Researcher: The target is a CHCH domain-containing protein from Chlorellaceae, possibly just one domain, and the site is a mostly helical surface with adjoining loops. The binder is a nanobody, numbered sequentially along its chain.

Target: MQTKNGRQKASEAPCSTESKISMKCLDKHNYEKEKCQQEFEAYKECKKLETQTRAQRREEALRSKR

Starting binder: QVKLEESGGGLVQAGGSLRLSCAASGSTSSLMHVGWFRQAPGKEREFVADIFFDGGLTYYADSVKGRFTIYRDNYKNTVYLQMNSLKPEDTAVYYCNAYDYLSSRSYWGQGTQVTVSS

The two are predicted to dock like this:
């Protein structure tokens, strides 16, 4: 769901699926955050992988420089 | 070690508008989402609105849909709550809450009073 301000950027941000799953869990449990810890941990793991992938690609680019 | 500071509360007539600000400082790079809760005297704290930083997804309590808008400044660690068409039942202390996915901690501000007179 987009905001009424209409300033939404691309909806395909990294880890947005994990964010949507976390938001739906909070909604289901009336924002009782302790009931959604698995979903928050999935988001955390997605962000860790995103950071690692960027570092690996940067390192590979530096090694393959001509 | 996130610190949240709310501002923008005050006294307003029914039908009026206010904009709340939640300024985050400290180690803010791993905040996942920031939202607003409110608590009226003698009542439990209740959810108002939330914004997730990845993708800009927003969510609202039914009681404020169409009247309140949560948004983030793209260049600041500040989240805003625009409150329009205010009603006396919106009278409460409004609290900002931020969730940090690295520490798995929530942080709360001290709150800002909103009072809507009839």
């Amino acid at each position: 769901m987009q905001t009424k301000n209409g300033r939404q950027k691309a909806s395909e941000a990294p880890c947005s699926t994990e964010s949507k799953i976390s938001m739906k869990c909070l909604d289901k449990h009336n924002y009782e955050k302790e009931k959604c810890q698995q979903e928050f941990e999935a988001y955390k793991e997605c962000k860790k992988l995103e950071t690692q992938t960027r570092a690996q690609r940067r390192e590979e680019a530096l090694r393959s420089k001509r | 070690q996130v610190k949240l500071e709310e501002s923008g509360g005050g006294l307003v007539q029914a039908g009026g508008s206010l904009r709340l600000s939640c300024a985050a400082s400290g180690s803010t790079s791993s905040l996942m989402h920031v939202g607003w809760f409110r608590q009226a005297p003698g009542k439990e704290r209740e959810f108002v609105a939330d914004i997730f930083f990845d993708g800009g997804l927003t969510y609202y309590a039914d009681s404020v849909k169409g009247r309140f808008t949560i948004y983030r400044d793209n260049y600041k660690n500040t989240v805003y709550l625009q409150m329009n068409s205010l009603k006396p039942e919106d009278t409460a202390v409004y609290y900002c809450n931020a969730y940090d996915y690295l520490s798995s901690r929530s942080y709360w501000g001290q709150g800002t009073q909103v009072t809507v007179s009839s």

Modeller: None of these binders has been made or tested, so all structures and binding effects are predictions.

Researcher: Binder Phe52, in CDR2, rests against target Ser19, Ser22 and Met23. What does Phe52→Trp do?

Modeller: Predicted affinity falls. No reliable pose emerges, so contacts cannot explain why.

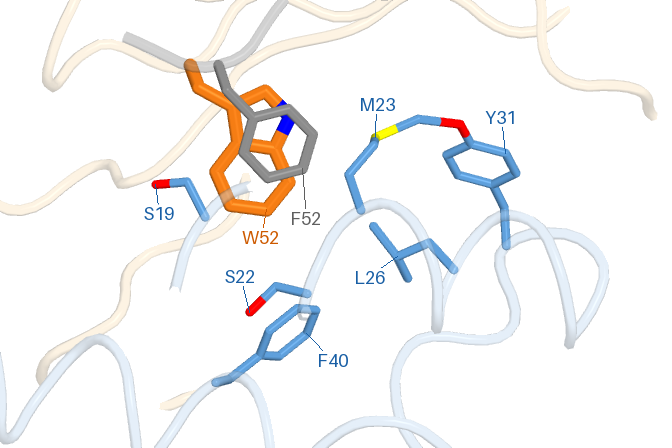
Phe52→Trp near target Ser19, Ser22 and Met23, with the old side chain gray, the new orange and target residues blue. Dashes in these pictures mark polar contacts in a single prediction; only those that persist from model to model count as bonds in the text.

Researcher: Suppose Phe52→Trp comes with Tyr101→Arg, Leu102→Asn and Ser106→Arg in CDR3. Tyr101 lies against target Tyr43, Lys44 and Lys47, the Leu102 backbone hydrogen-bonds to Lys44, and Ser106 to Lys33.

Modeller: That scores far below the start, with no dependable pose. No single change can be blamed.

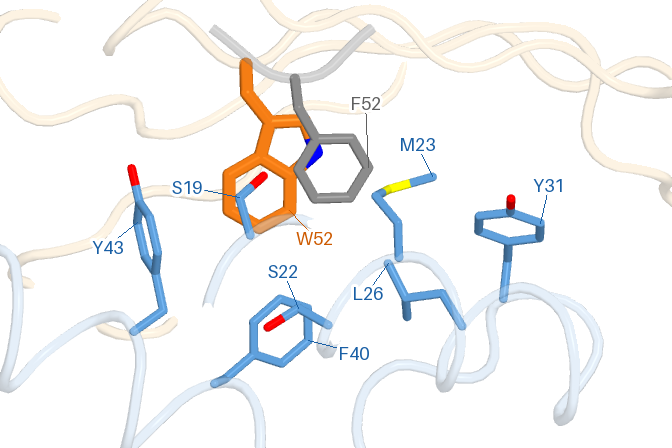
Phe52→Trp near target Met23, Leu26 and Tyr43.

Researcher: And Phe52→Leu, at the same serine and methionine patch?

Modeller: It is predicted to bind more weakly. Its placement is uncertain, but leucine may cover the patch less well than a flat ring.

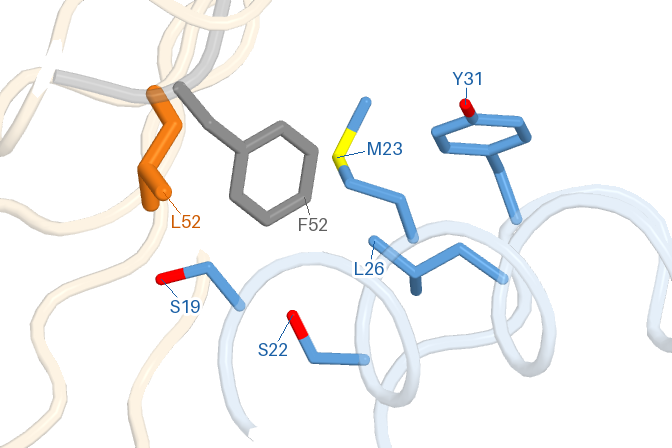
Phe52→Leu near target Ser19, Ser22 and Met23.

Researcher: What about Asp50→Tyr, Gly56→Ala, Tyr99→Ile and Ser104→Lys? Asp50 hydrogen-bonds to target Tyr31, Gly56 has no steady partner, Tyr99 meets target Phe40, and Ser104 grazes Gln37 and Glu41.

Modeller: Together they are expected to hurt. The pose is unresolved, and their effects cannot be separated.

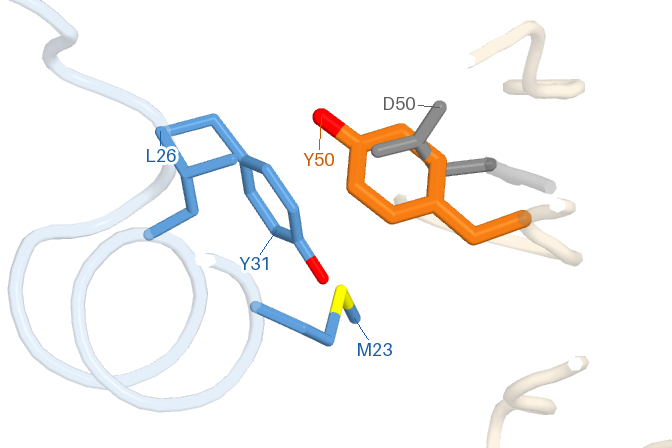
Asp50→Tyr near target Met23, Leu26 and Tyr31.

Researcher: Binder Asp54 touches and hydrogen-bonds to target Tyr43 and forms a salt bridge with Lys47. How does Asp54→Gly fare?

Modeller: It scores below the start. There is no trustworthy pose, but removing the side chain plausibly forfeits those interactions.

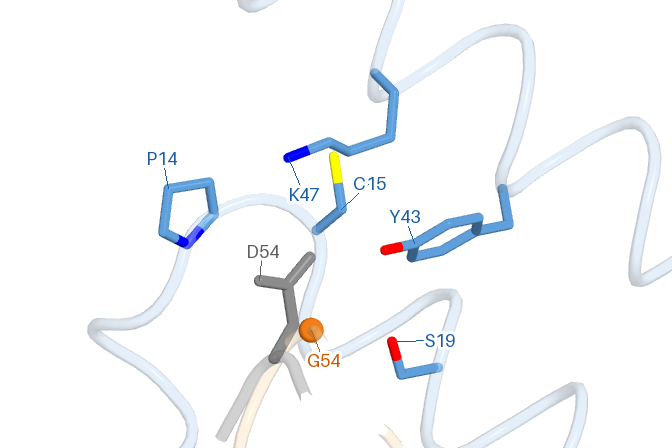
Asp54→Gly near target Tyr43 and Lys47.

Researcher: Take Asp50→Phe, Phe52→Trp, Asp54→Glu and Gly56→Lys, in the stretch facing target Tyr31, Met23 and Tyr43.

Modeller: Predicted affinity falls, with no clear pose to interpret. The start remains the baseline.

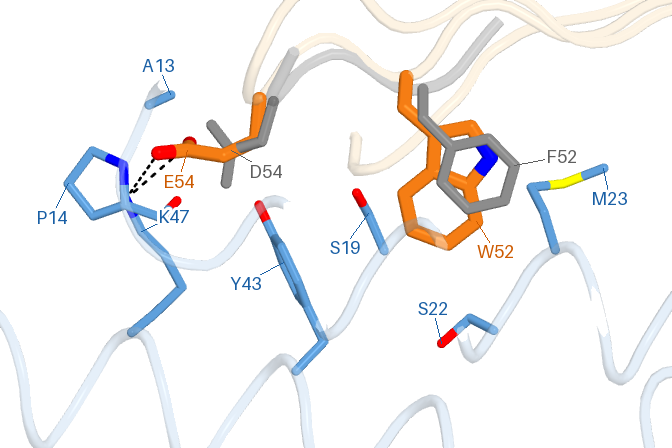
Asp54→Glu and Phe52→Trp near target Met23, Tyr43 and Lys47.

Researcher: Binder His33, in CDR1, only brushes target Leu26, Lys33 and Phe40. What about His33→Met?

Modeller: It is predicted to bind more tightly and becomes the baseline. Methionine settles against all three, probably because its flexible, nonpolar chain suits the leucine, the phenyl ring and the lysine's hydrocarbon stem.

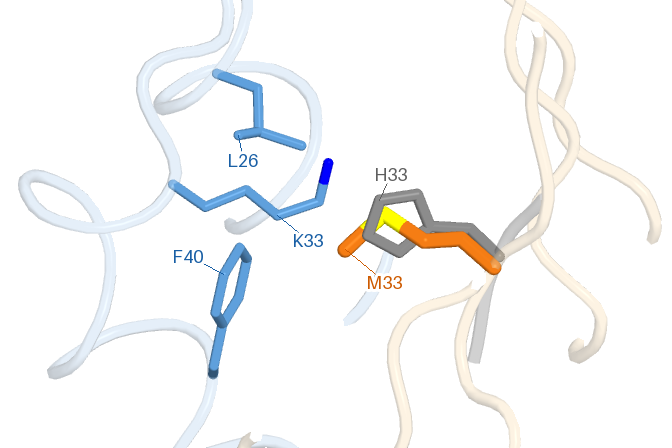
His33→Met near target Leu26, Lys33 and Phe40.

Researcher: What does Tyr101→Phe do to the ring lying against target Tyr43, Lys44 and Lys47?

Modeller: It scores below the baseline. All three contacts persist, so they don't explain the loss, though the hydroxyl may suit these polar surroundings.

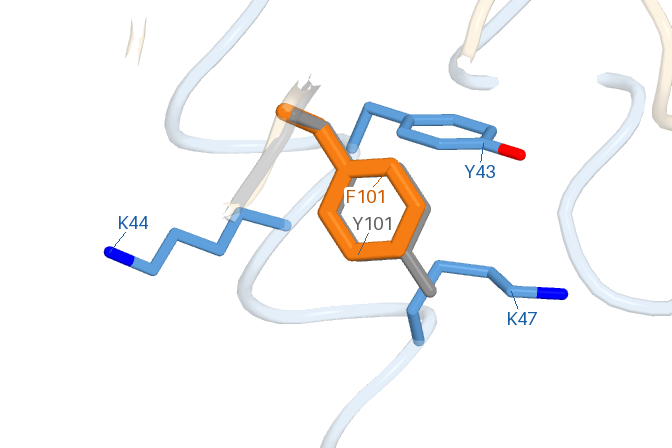
Tyr101→Phe near target Tyr43, Lys44 and Lys47.

Researcher: Binder Tyr99 now touches target Lys33 as well as Phe40. How does Tyr99→Leu compare?

Modeller: Predicted affinity falls sharply, and the pose becomes uncertain. Leucine may lack the reach and aromatic face this spot needs.

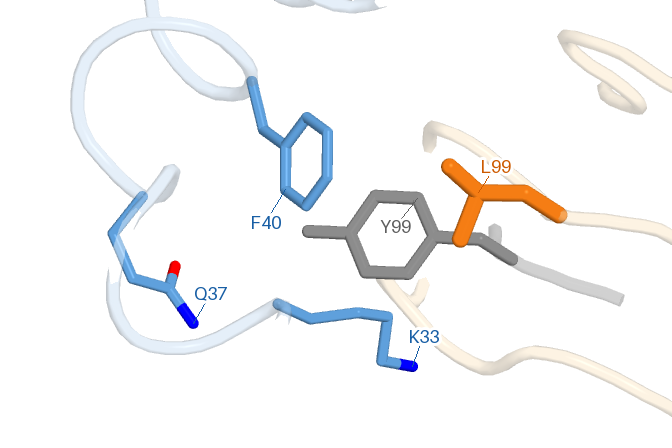
Tyr99→Leu near target Lys33, Gln37 and Phe40.

Researcher: And Met33→Tyr, where methionine meets target Leu26, Lys33 and Phe40?

Modeller: It is predicted to bind much more weakly. Tyrosine keeps only Leu26. Binder Tyr59 loses target Tyr31, binder Asp54 gains Cys15, and the hydrogen bond to target Lys33 passes from binder Asn97 to Ser106. The rigid ring probably fits poorly and disturbs its neighbours.

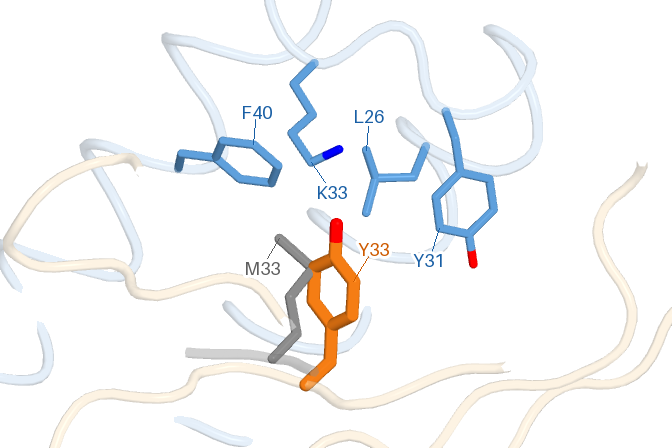
Met33→Tyr near target Leu26, Lys33 and Phe40.

Researcher: Binder Ser104 skims target Gln37 and Glu41. What follows from Ser104→Gly?

Modeller: Predicted affinity is essentially unchanged, and serine stays. Glycine makes no lasting contact, suggesting this side chain contributes little here.

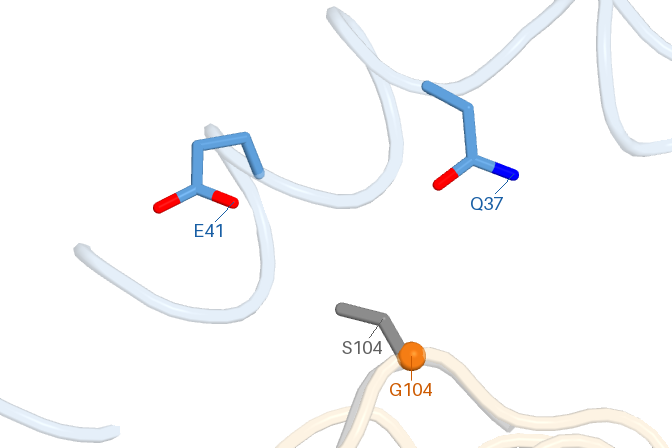
Ser104→Gly near target Gln37 and Glu41.

Researcher: Consider Tyr99→Asn, Leu102→Phe, Ser104→Asn and Ser106→Asp. The first two positions engage target Lys33, Phe40 and Lys44, while the others make only glancing contact.

Modeller: This step scores far below the baseline, without a reliable pose. Losing Tyr99 could suffice, though the other changes may contribute.

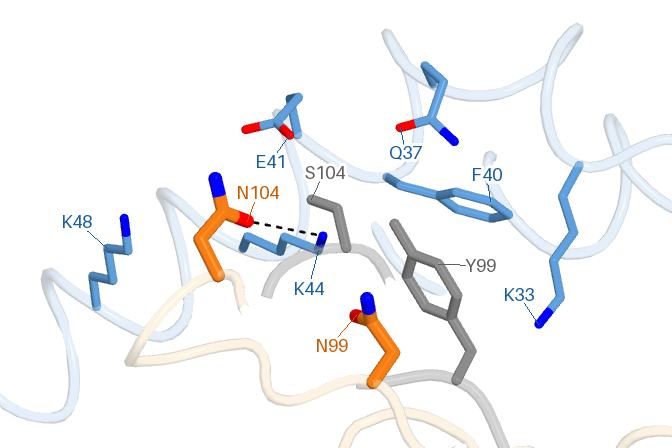
Tyr99→Asn and Ser104→Asn near target Gln37, Phe40 and Glu41.

Researcher: What about Tyr101→Ala, opposite target Tyr43, Lys44 and Lys47?

Modeller: It is expected to hurt badly. Alanine reaches only Tyr43, which suggests that the ring matters for spanning both lysines.

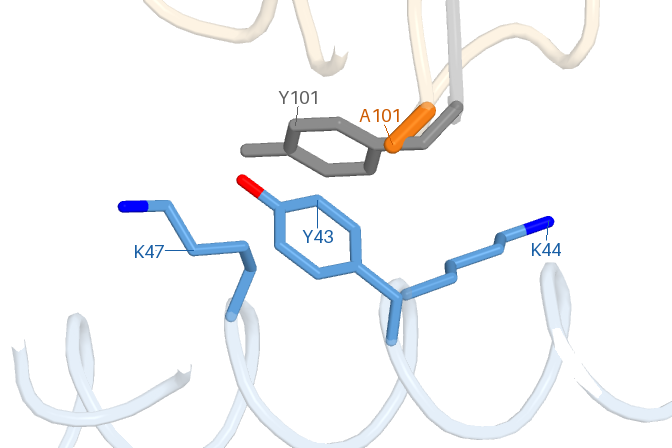
Tyr101→Ala near target Tyr43, Lys44 and Lys47.

Researcher: And Tyr99→Glu, replacing the ring on target Lys33 and Phe40 with an acid?

Modeller: Predicted affinity falls steeply, and no convincing pose forms. Any attraction to the lysine apparently cannot replace aromatic packing.

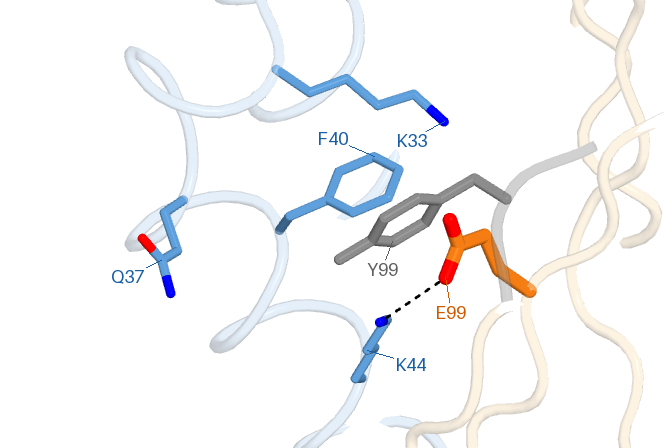
Tyr99→Glu near target Lys33, Phe40 and Lys44.

Researcher: Now take Asp50→Trp, Phe52→Gln, Leu102→Gln and Ser104→Asn. On the target, these positions respectively meet Tyr31, the Met23 patch, Lys44 and, faintly, Gln37 and Glu41.

Modeller: The design scores far below the baseline, and its pose shifts. Trp50 lies on target Met23 and Leu26, and Gln52 hydrogen-bonds to Ser19 and the Pro14 backbone. However, Gln102 merely brushes target Lys44, binder Met33 loses Leu26 and Phe40, and binder Asp54 stops packing against Tyr43. The new contacts seem not to repay those losses.

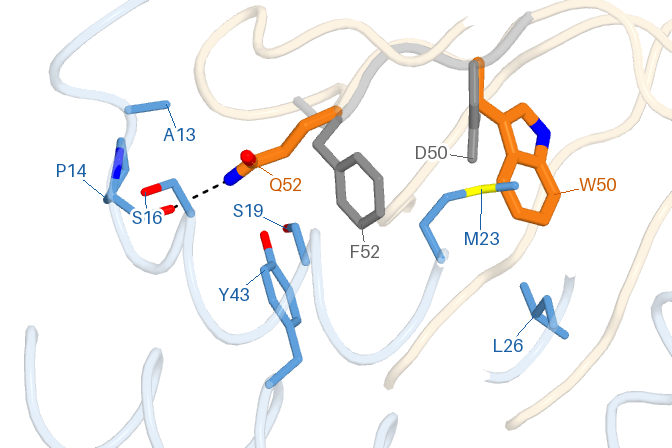
Phe52→Gln and Asp50→Trp near target Pro14, Ser19 and Met23, with the old binder overlaid on the new pose.

Researcher: What does Asp54→Asn do, given the aspartate's bonds to target Tyr43 and Lys47?

Modeller: It is predicted to bind far more weakly. Asparagine still touches Tyr43 but hydrogen-bonds to the target's Pro14 backbone instead, and the salt bridge disappears. With these neighbouring residues, that appears a poor trade.

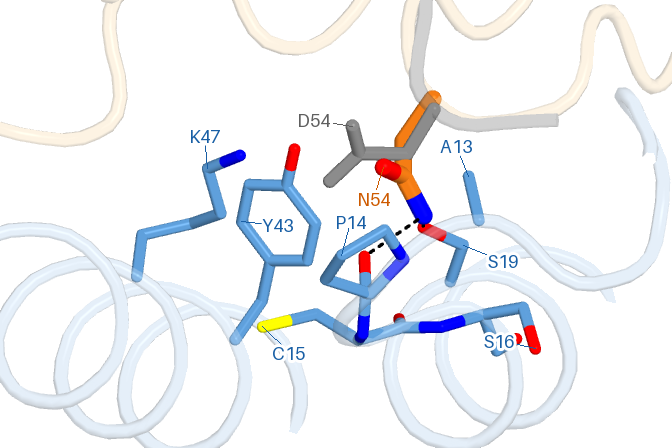
Asp54→Asn near target Pro14, Tyr43 and Lys47.

Researcher: Suppose Phe52→Trp, Asp54→Asn, Tyr59→His and Leu102→Met come together. Tyr59 touches target Met23, Asp27 and Tyr31, hydrogen-bonding to Asp27, and the others start with the contacts already described.

Modeller: Predicted affinity rises, and all four enter the baseline. Trp52 adds target Leu26 to its patch. Asn54 hydrogen-bonds to the target backbone at Pro14 and Cys15 and touches Ser19 and Tyr43. His59 hydrogen-bonds to target Tyr31, while Met102 keeps the backbone bond to Lys44 and adds packing there. Binder Met33 loses Leu26, and binder Asp50 loses Tyr31.

Trp52 and Asn54 each score lower as lone changes, so their value probably depends on their neighbours. No one change can take the credit.

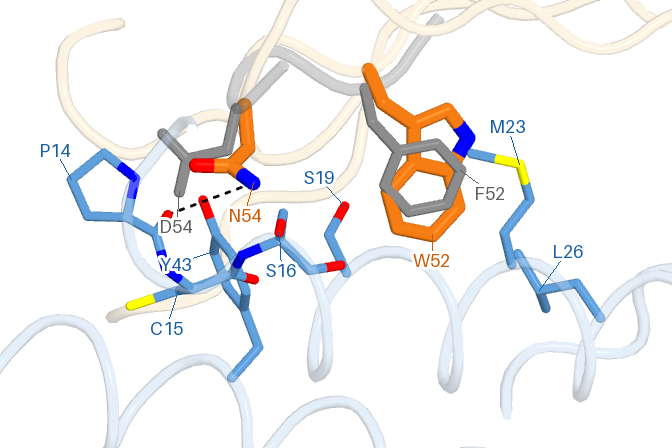
Asp54→Asn and Phe52→Trp near target Pro14, Cys15 and Leu26.

Researcher: Binder Leu57 rests on target Lys20 and Met23. What about Leu57→Ile?

Modeller: It scores above the baseline and is kept. Isoleucine touches only Met23, and binder Trp52 loses target Ser19, so the contacts don't account for the gain.

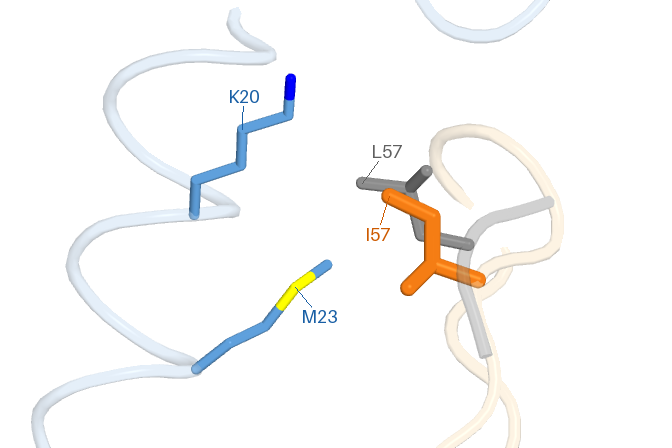
Leu57→Ile near target Lys20 and Met23.

Researcher: Binder Asn54 now hydrogen-bonds to the target's Pro14 backbone and touches Ser19 and Tyr43. How does Asn54→Val fare?

Modeller: Predicted affinity falls, so asparagine stays. Valine contacts target Ser16, Ser19 and Tyr43, but its side chain cannot hydrogen-bond, which is the likely cost.

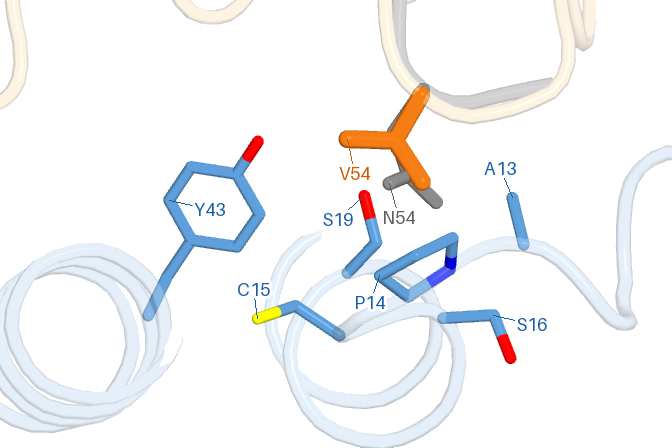
Asn54→Val near target Pro14, Ser16, Ser19 and Tyr43.

Researcher: Which design comes out best overall?

Modeller: The one carrying His33→Met, Phe52→Trp, Asp54→Asn, Leu57→Ile, Tyr59→His and Leu102→Met. It scores far above the start, with a confidently modelled interface.

Final binder: QVKLEESGGGLVQAGGSLRLSCAASGSTSSLMMVGWFRQAPGKEREFVADIWFNGGITHYADSVKGRFTIYRDNYKNTVYLQMNSLKPEDTAVYYCNAYDYMSSRSYWGQGTQVTVSS

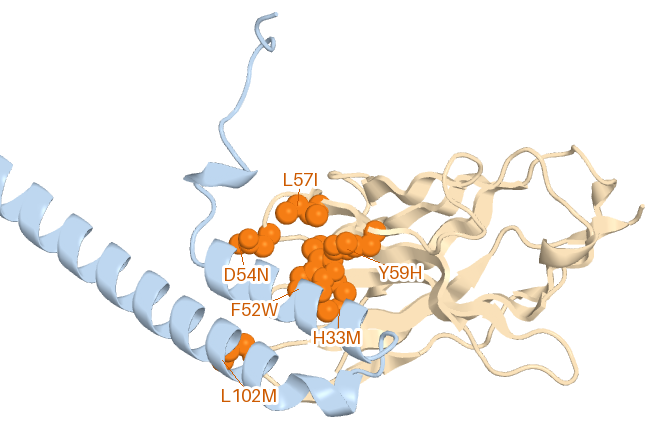
The final complex, with the target pale blue, the binder pale orange and changed side chains as orange spheres.

Researcher: So what does this target want from a binder?

Modeller: The predictions favor tyrosines at binder positions 99 and 101, one against target Lys33 and Phe40, the other across Tyr43, Lys44 and Lys47. They favor flexible, nonpolar methionine at binder position 33, also beside Phe40. Around target Met23 they prefer an aromatic at 52 and isoleucine at 57, while the unvaried framework residues Phe37 and Phe47 cover target Tyr31.

Binder position 54 does best with a hydrogen-bonding side chain: aspartate in the original setting, or asparagine when accompanied by Trp52, His59 and Met102. Position 104 tolerates glycine. The predictions argue against removing the rings at 52, 99 or 101, putting tyrosine at 33, or using glycine or valine at 54.